# Side-chain requirements of a nanobody against a protein-tyrosine-phosphatase

The starting design is a nanobody (VHH) that rests its three CDR loops and part of its framework against helices and adjoining loops of a Bacteroidota protein-tyrosine-phosphatase. All structures are modelled, and all binding effects are predicted from them rather than measured.

Target sequence: MQERPKFLVVCGKNKKRSRTAEFIFKNDERFYIRSVGVSPKSNRKITENDINWADLILVMENDHKQKIKKIYSHLEIPTIETLNIPDEYEFMDEELIEILTEKINSFL

Starting nanobody: EVQLVESGGGLVQAGESLRLSCAASGSTSGIGYMGWYRQPPGKQREGVAAINSADEIAYAESVKGRFAISKANAKNTVYLQMNSLRPEDTAVYYCKVLRLFRNYWGQGTQVTVSS

Here is the predicted structure of the unmutated complex.
Amino acid sequence: MQERPKFLVVCGKNKKRSRTAEFIFKNDERFYIRSVGVSPKSNRKITENDINWADLILVMENDHKQKIKKIYSHLEIPTIETLNIPDEYEFMDEELIEILTEKINSFL
Amino acid sequence: EVQLVESGGGLVQAGESLRLSCAASGSTSGIGYMGWYRQPPGKQREGVAAINSADEIAYAESVKGRFAISKANAKNTVYLQMNSLRPEDTAVYYCKVLRLFRNYWGQGTQVTVSS
């Protein structure tokens, strides 16, 4: 392996779910992480550079996956996996952290 | 395994300050973040402030500008400076650590703010 795999974590606005994931795993030695949103109003909006950077794209909902495929159909898009984490959690919510920890660990 | 020891809670009047501290001991390599949660009477536990291994800081909106989190890396200790306390800040405050995909919690320290 390697280099550490590069995970791009995606939600709608990059304020809660994906931002929590990046915050808690920022310097994890097993992988690199970036967080973005697909919405124009995102804290950090997804770019072509993010798609080209990632080895794996983790989205919170299937709608996020469909948006990425539509917008970036001209690129070689890495595997996109849907974590199925609903937009019901605040940033750094205790339950959200537990869910993210379990689901992201399953890809390592 | 991580052990967390919290201190600094107490009874204060509105407008006063308290400083909480939480010392982590045991196997402390691989800590992803340290932070503070609180459980107000009759409510669910909620996040207050967190600091990660890259020194990035997050605050709940209700405490932004009044509370400040900091850490002393050599001591594996995190601090919460709570200024301009209000009665709604009354809660049990818990220290939390995420290490190697495991969550560790302190015992909690009571903060009571009277009007």

Numbering is sequential along each chain, with no antibody scheme applied. Binder A50, N52, E56 and A58 gather around target F23, with N52 hydrogen-bonding to its backbone and E56 forming a salt bridge to target K26. Binder Y33 and L98 meet target I24, while binder F101 lies between target F25, R30 and a neighbouring helix. In the framework, Y37 hydrogen-bonds to the backbone of target M92, and R45 pairs with target E94.

Each design is built from and compared with the reference, the best design so far.

## I51→F and S53→T

In CDR2, I51 only grazes target F23, and S53 target N27. With both mutated, computed binding goes down sharply. No reliable pose emerges to explain why, although the added bulk may distort the loop.

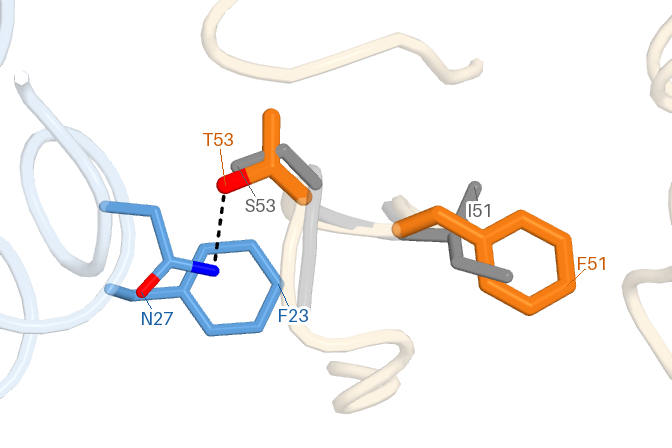
I51→F and S53→T near target F23 and N27, with old side chains gray, new ones orange and target residues blue. The close-ups each come from a single predicted structure, whose polar contacts are dashed; some don't hold up in repeat predictions, and the text doesn't count them.

## A50→L and S53→H

Binder A50 rests on target F23, and S53 lies at the edge of target N27. This design is predicted to bind far worse. Its placement is uncertain, but leucine plausibly needs more room than F23 leaves.

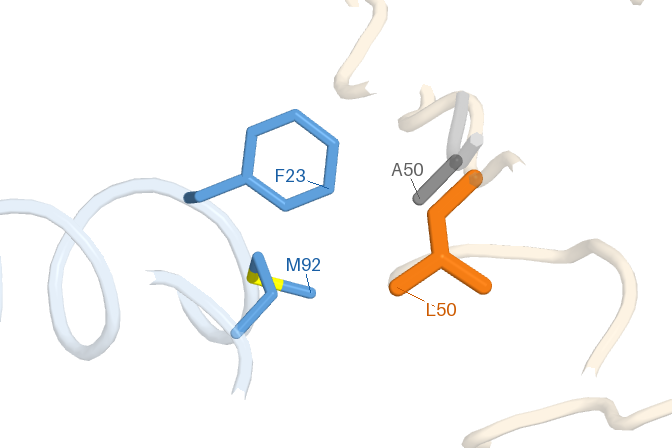
A50→L beside target F23 and M92.

## Y33→F and A50→R

In CDR1, Y33 covers target I24, M92 and I97, next to the contact between binder A50 and target F23. The predicted effect is strongly negative. No dependable pose is found; a long, charged arginine may be hard to accommodate against this nonpolar surface.

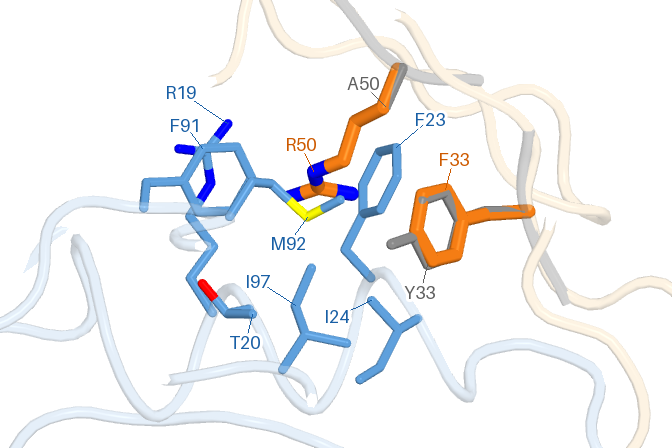
Y33→F and A50→R, laid onto the reference pose, near target F23, I24, M92 and I97.

## G32→A and N52→S

Binder G32 scarcely reaches target I24, whereas N52 lies against target F23 and bonds to its backbone. The design is far inferior by the score and cannot be placed with confidence. Serine may be too short for that bond, or CDR1 may need the flexibility of glycine.

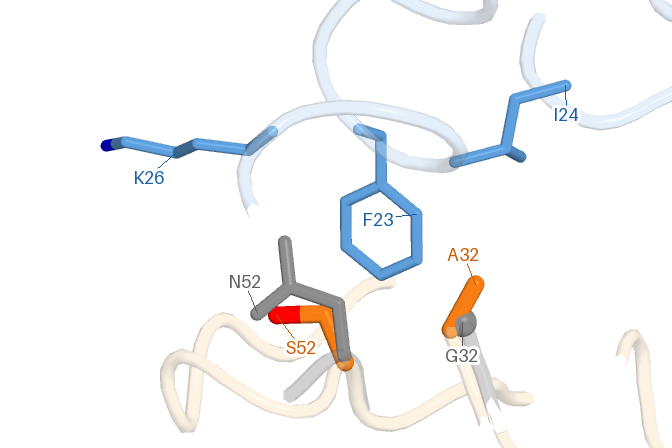
G32→A and N52→S near target F23, I24 and K26.

## Y33→F and S53→Q

These mutations remove the hydroxyl from the ring covering target I24, M92 and I97, and lengthen the side chain that brushes target N27. Computed binding goes up greatly, and this design becomes the reference.

Binder F33 keeps the same partners, Q53 now rests against target N27, and F101 also reaches target I104. Phenylalanine may suit the hydrophobic patch, and glutamine may supply missing reach, but their contributions cannot be separated. Since F33 is tolerated here, A50→R probably caused the preceding loss.

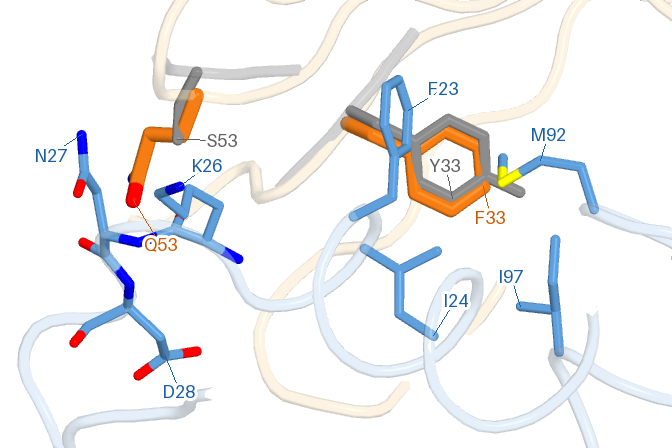
Y33→F and S53→Q with target I24, N27, M92 and I97.

## F101→S and N103→D

In CDR3, F101 contacts target F25, R30, F31, T101, I104, N105 and L108, while N103 skims target I97, E98 and T101. The mutant is predicted to bind much worse.

Binder S101 has only a hydrogen bond to target N105, and D103 brings a negative charge near target E94 and E98. The hydrogen bond from binder Y37 and the salt bridge from E56 also disappear. Lost packing and charge repulsion are both plausible causes.

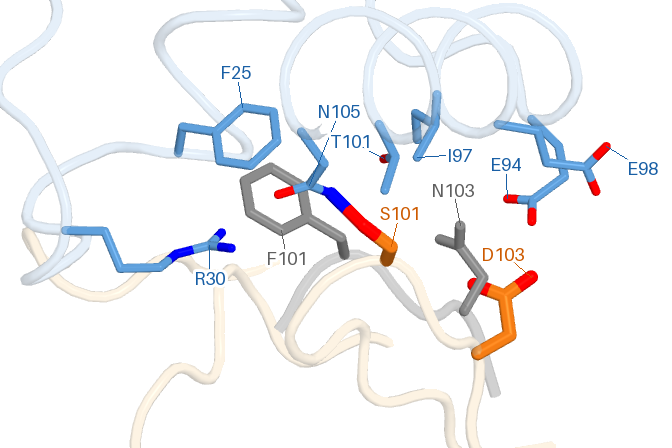
F101→S and N103→D among target F25, R30, E94, E98 and N105.

## A54→L and L100→F

Binder A54 sits against target K26, and L100 against target R30. Enlarging both has a strongly negative predicted effect. Without a trustworthy pose, crowding at these charged loop residues remains a conjecture.

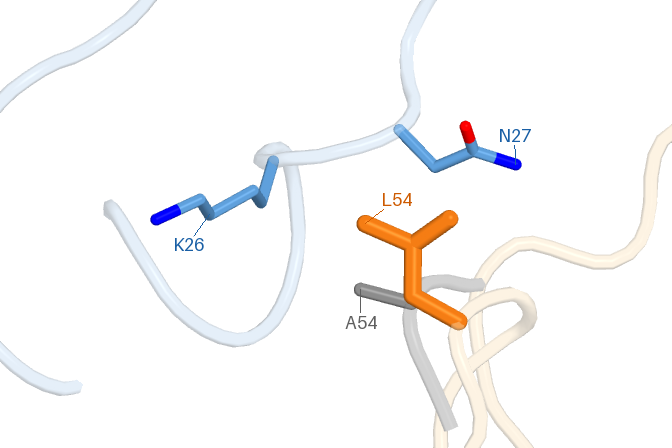
A54→L beside target K26 and N27.

## Q53→S and A58→L

Binder Q53 leans on target N27, and A58 on target F23 and F91. Computed binding goes down steeply. The restored S53 hydrogen-bonds to target N27, L58 keeps alanine's partners, and binder F33 exchanges target M92 for F23. Leucine may shift the hydrophobic centre, while serine gives up glutamine's packing.

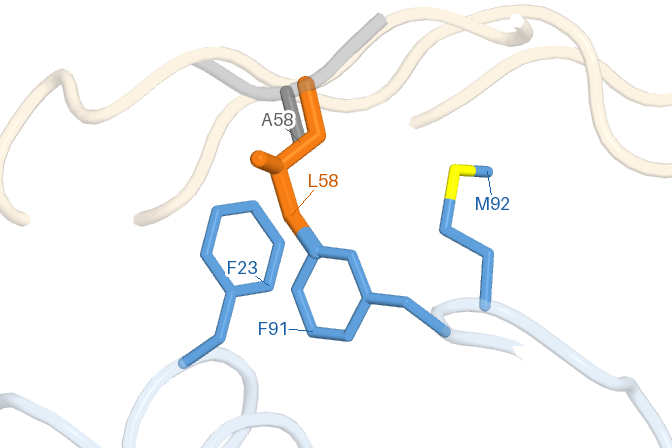
A58→L against target F23, F91 and M92.

## Q53→N and A54→T

These CDR2 neighbours touch target N27 and K26, respectively. By the score, the resulting design is much inferior. Binder N53 bonds to the backbone of target K26, T54 touches both target residues, and binder E56 switches its salt bridge from target K26 to R19. The new contacts may come at the price of a less favourable seating of the loop.

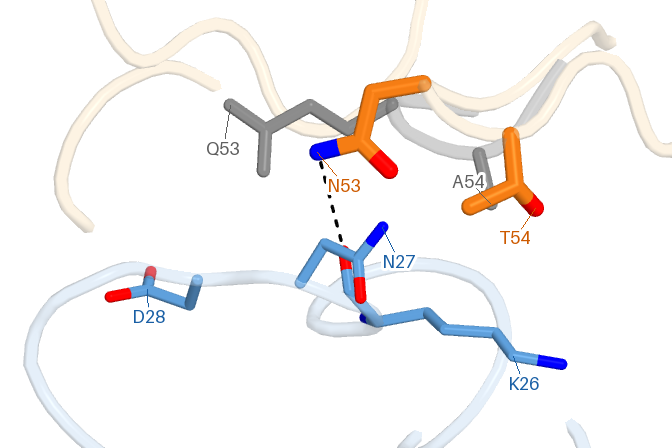
Q53→N and A54→T beside target K26, N27 and D28.

## I51→L and N52→D

Binder I51 has only marginal contact with target F23, whose backbone accepts the hydrogen bond from binder N52. The design is predicted to bind far worse, and its pose is unresolved. Charged aspartate cannot donate a hydrogen bond as asparagine does, which could explain the loss.

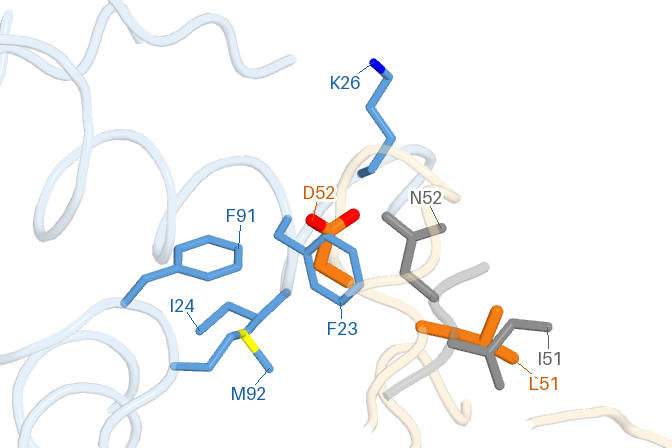
I51→L and N52→D, laid onto the reference pose, near target F23, I24 and K26.

## F33→L and N52→K

Binder F33 spans target I24, M92 and I97, and N52 holds the backbone of target F23. The predicted effect is large and negative, with no credible placement. Leucine may cover the patch less fully, and lysine may be too long for asparagine's site.

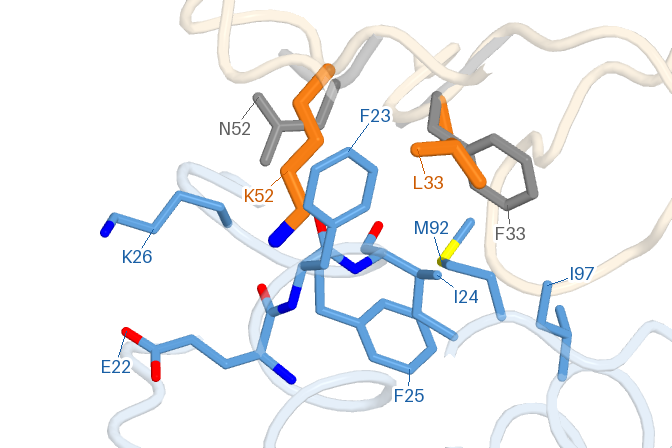
F33→L and N52→K, overlaid on the reference pose, near target F23, I24, M92 and I97.

## Q53→R and F101→Y

Binder Q53 meets target N27, while F101 occupies the broad site that includes target F25, R30 and L108. This design is superior by the score and is carried forward as the reference.

Binder R53 bonds to the backbone of target N27 and forms a salt bridge with target E29. Binder Y101 retains only target N105, but elsewhere in CDR3, K96 pairs with target E98, L98 reaches target T101, and L100 gains a backbone hydrogen bond with target R30. These gains probably outweigh the lost aromatic packing, though neither mutation is tested alone.

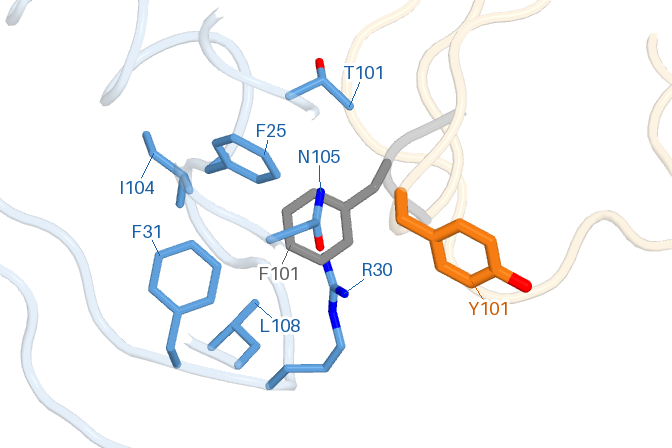
F101→Y with target F25, R30, N105 and L108.

## Y101→N and R102→T

Binder Y101 touches just target N105, and R102 hardly meets target T101. Computed binding goes up, and both mutations enter the reference. The new residues keep the same contacts, and binder K96 adds packing against target I97. So small a change does not clearly explain the gain, but a ring at binder position 101 appears dispensable here.

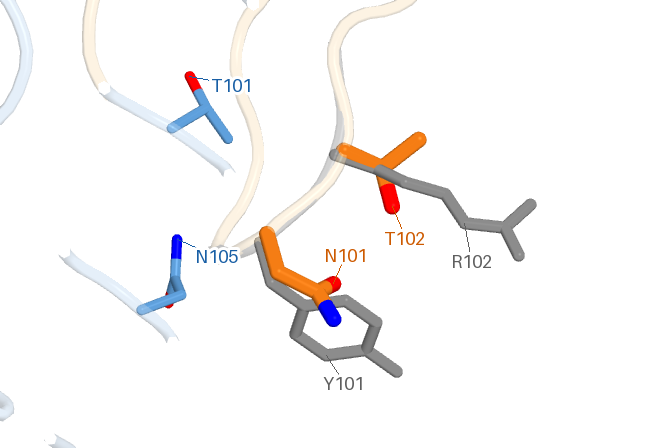
Y101→N and R102→T near target T101 and N105.

## R53→S and L98→F

Binder R53 engages target N27 and E29, and L98 nestles among target I24, F25 and T101. The mutant is predicted to bind much worse.

Binder S53 bonds to target N27 but loses E29. Although F98 adds target I97, binder K96 loses both I97 and its salt bridge to target E98. The missing charge pairs may cost more than the ring supplies.

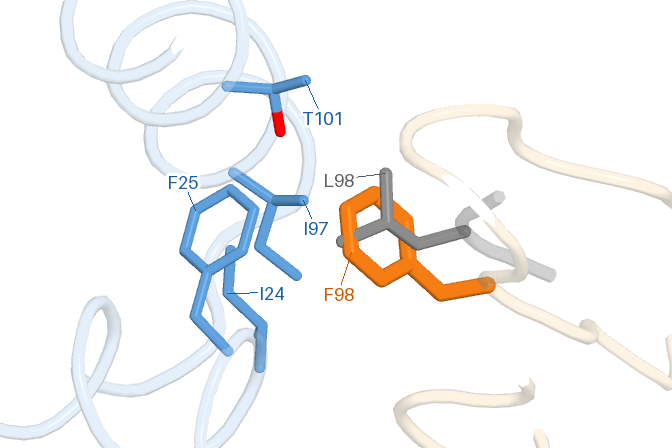
L98→F among target I24, F25, I97 and T101.

## A58→F and L98→W

Aromatic rings replace binder A58, which contacts target F23 and F91, and L98, which contacts target I24, F25 and T101. Computed binding goes down markedly. Binder F58 gains target M92 and W98 hydrogen-bonds to target T101, yet the salt bridges from binder R53 and K96 both break. The extra bulk may push these charges away from their partners.

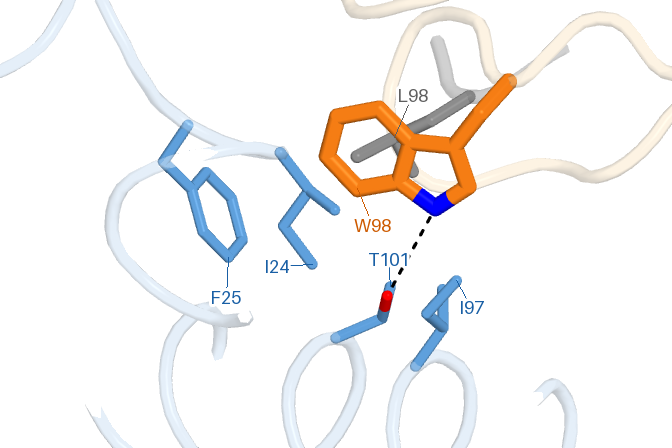
L98→W among target I24, F25, I97 and T101.

## I51→V and L98→I

Binder I51 lies at the fringe of target F23, and L98 fits against target I24, F25 and T101. The design is far inferior by the score. Binder V51 remains peripheral, while I98 trades target F25 and T101 for I97, and binder K96 again loses its salt bridge. Because isoleucine matches leucine in size, shape seems to matter here, although an effect of V51 cannot be excluded.

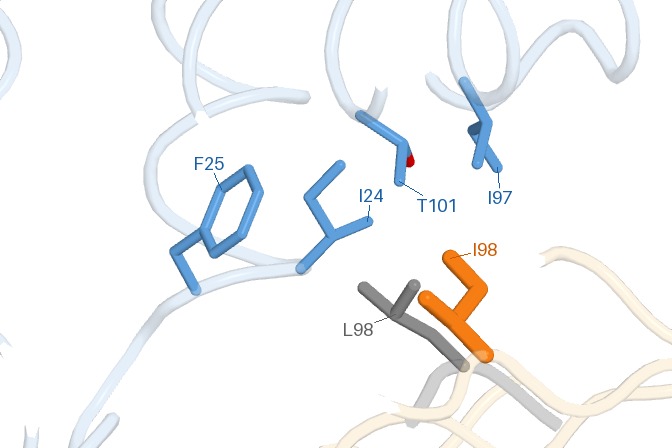
L98→I among target I24, F25, I97 and T101.

## The design carrying Y33→F, S53→R, F101→N and R102→T

The best design combines these mutations. It has a confidently modelled interface and is predicted to bind far better than the starting nanobody.

Final sequence: EVQLVESGGGLVQAGESLRLSCAASGSTSGIGFMGWYRQPPGKQREGVAAINRADEIAYAESVKGRFAISKANAKNTVYLQMNSLRPEDTAVYYCKVLRLNTNYWGQGTQVTVSS

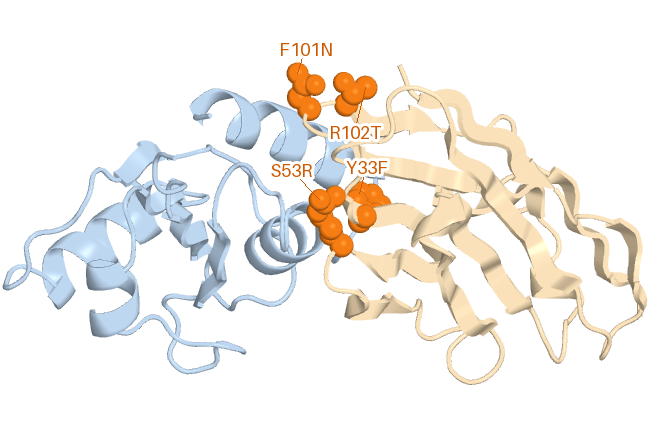
The final complex, with the target pale blue, the binder pale orange and the side chains that differ from the start as orange spheres.

The predictions favor a closely fitted hydrophobic centre: binder F33 over target I24, M92 and I97, alanines at 50 and 58 against target F23, and leucine at 98 against target I24, F25 and T101. They also favor keeping the hydrogen bonds from binder N52 and Y37 to the target backbone. Around this centre, positive binder residues R53, K96 and R45 complement target E29, E98 and E94, respectively, and the modest polar residues N101 and T102 suffice in CDR3.

The changes to avoid are inferred from paired mutations. In the binder, they are added bulk at 50, 54 or 58, replacement of I51, N52 or L98, a short side chain at 53, and negative charge at 103. Extra packing is not favored when it comes at the expense of the surrounding salt bridges.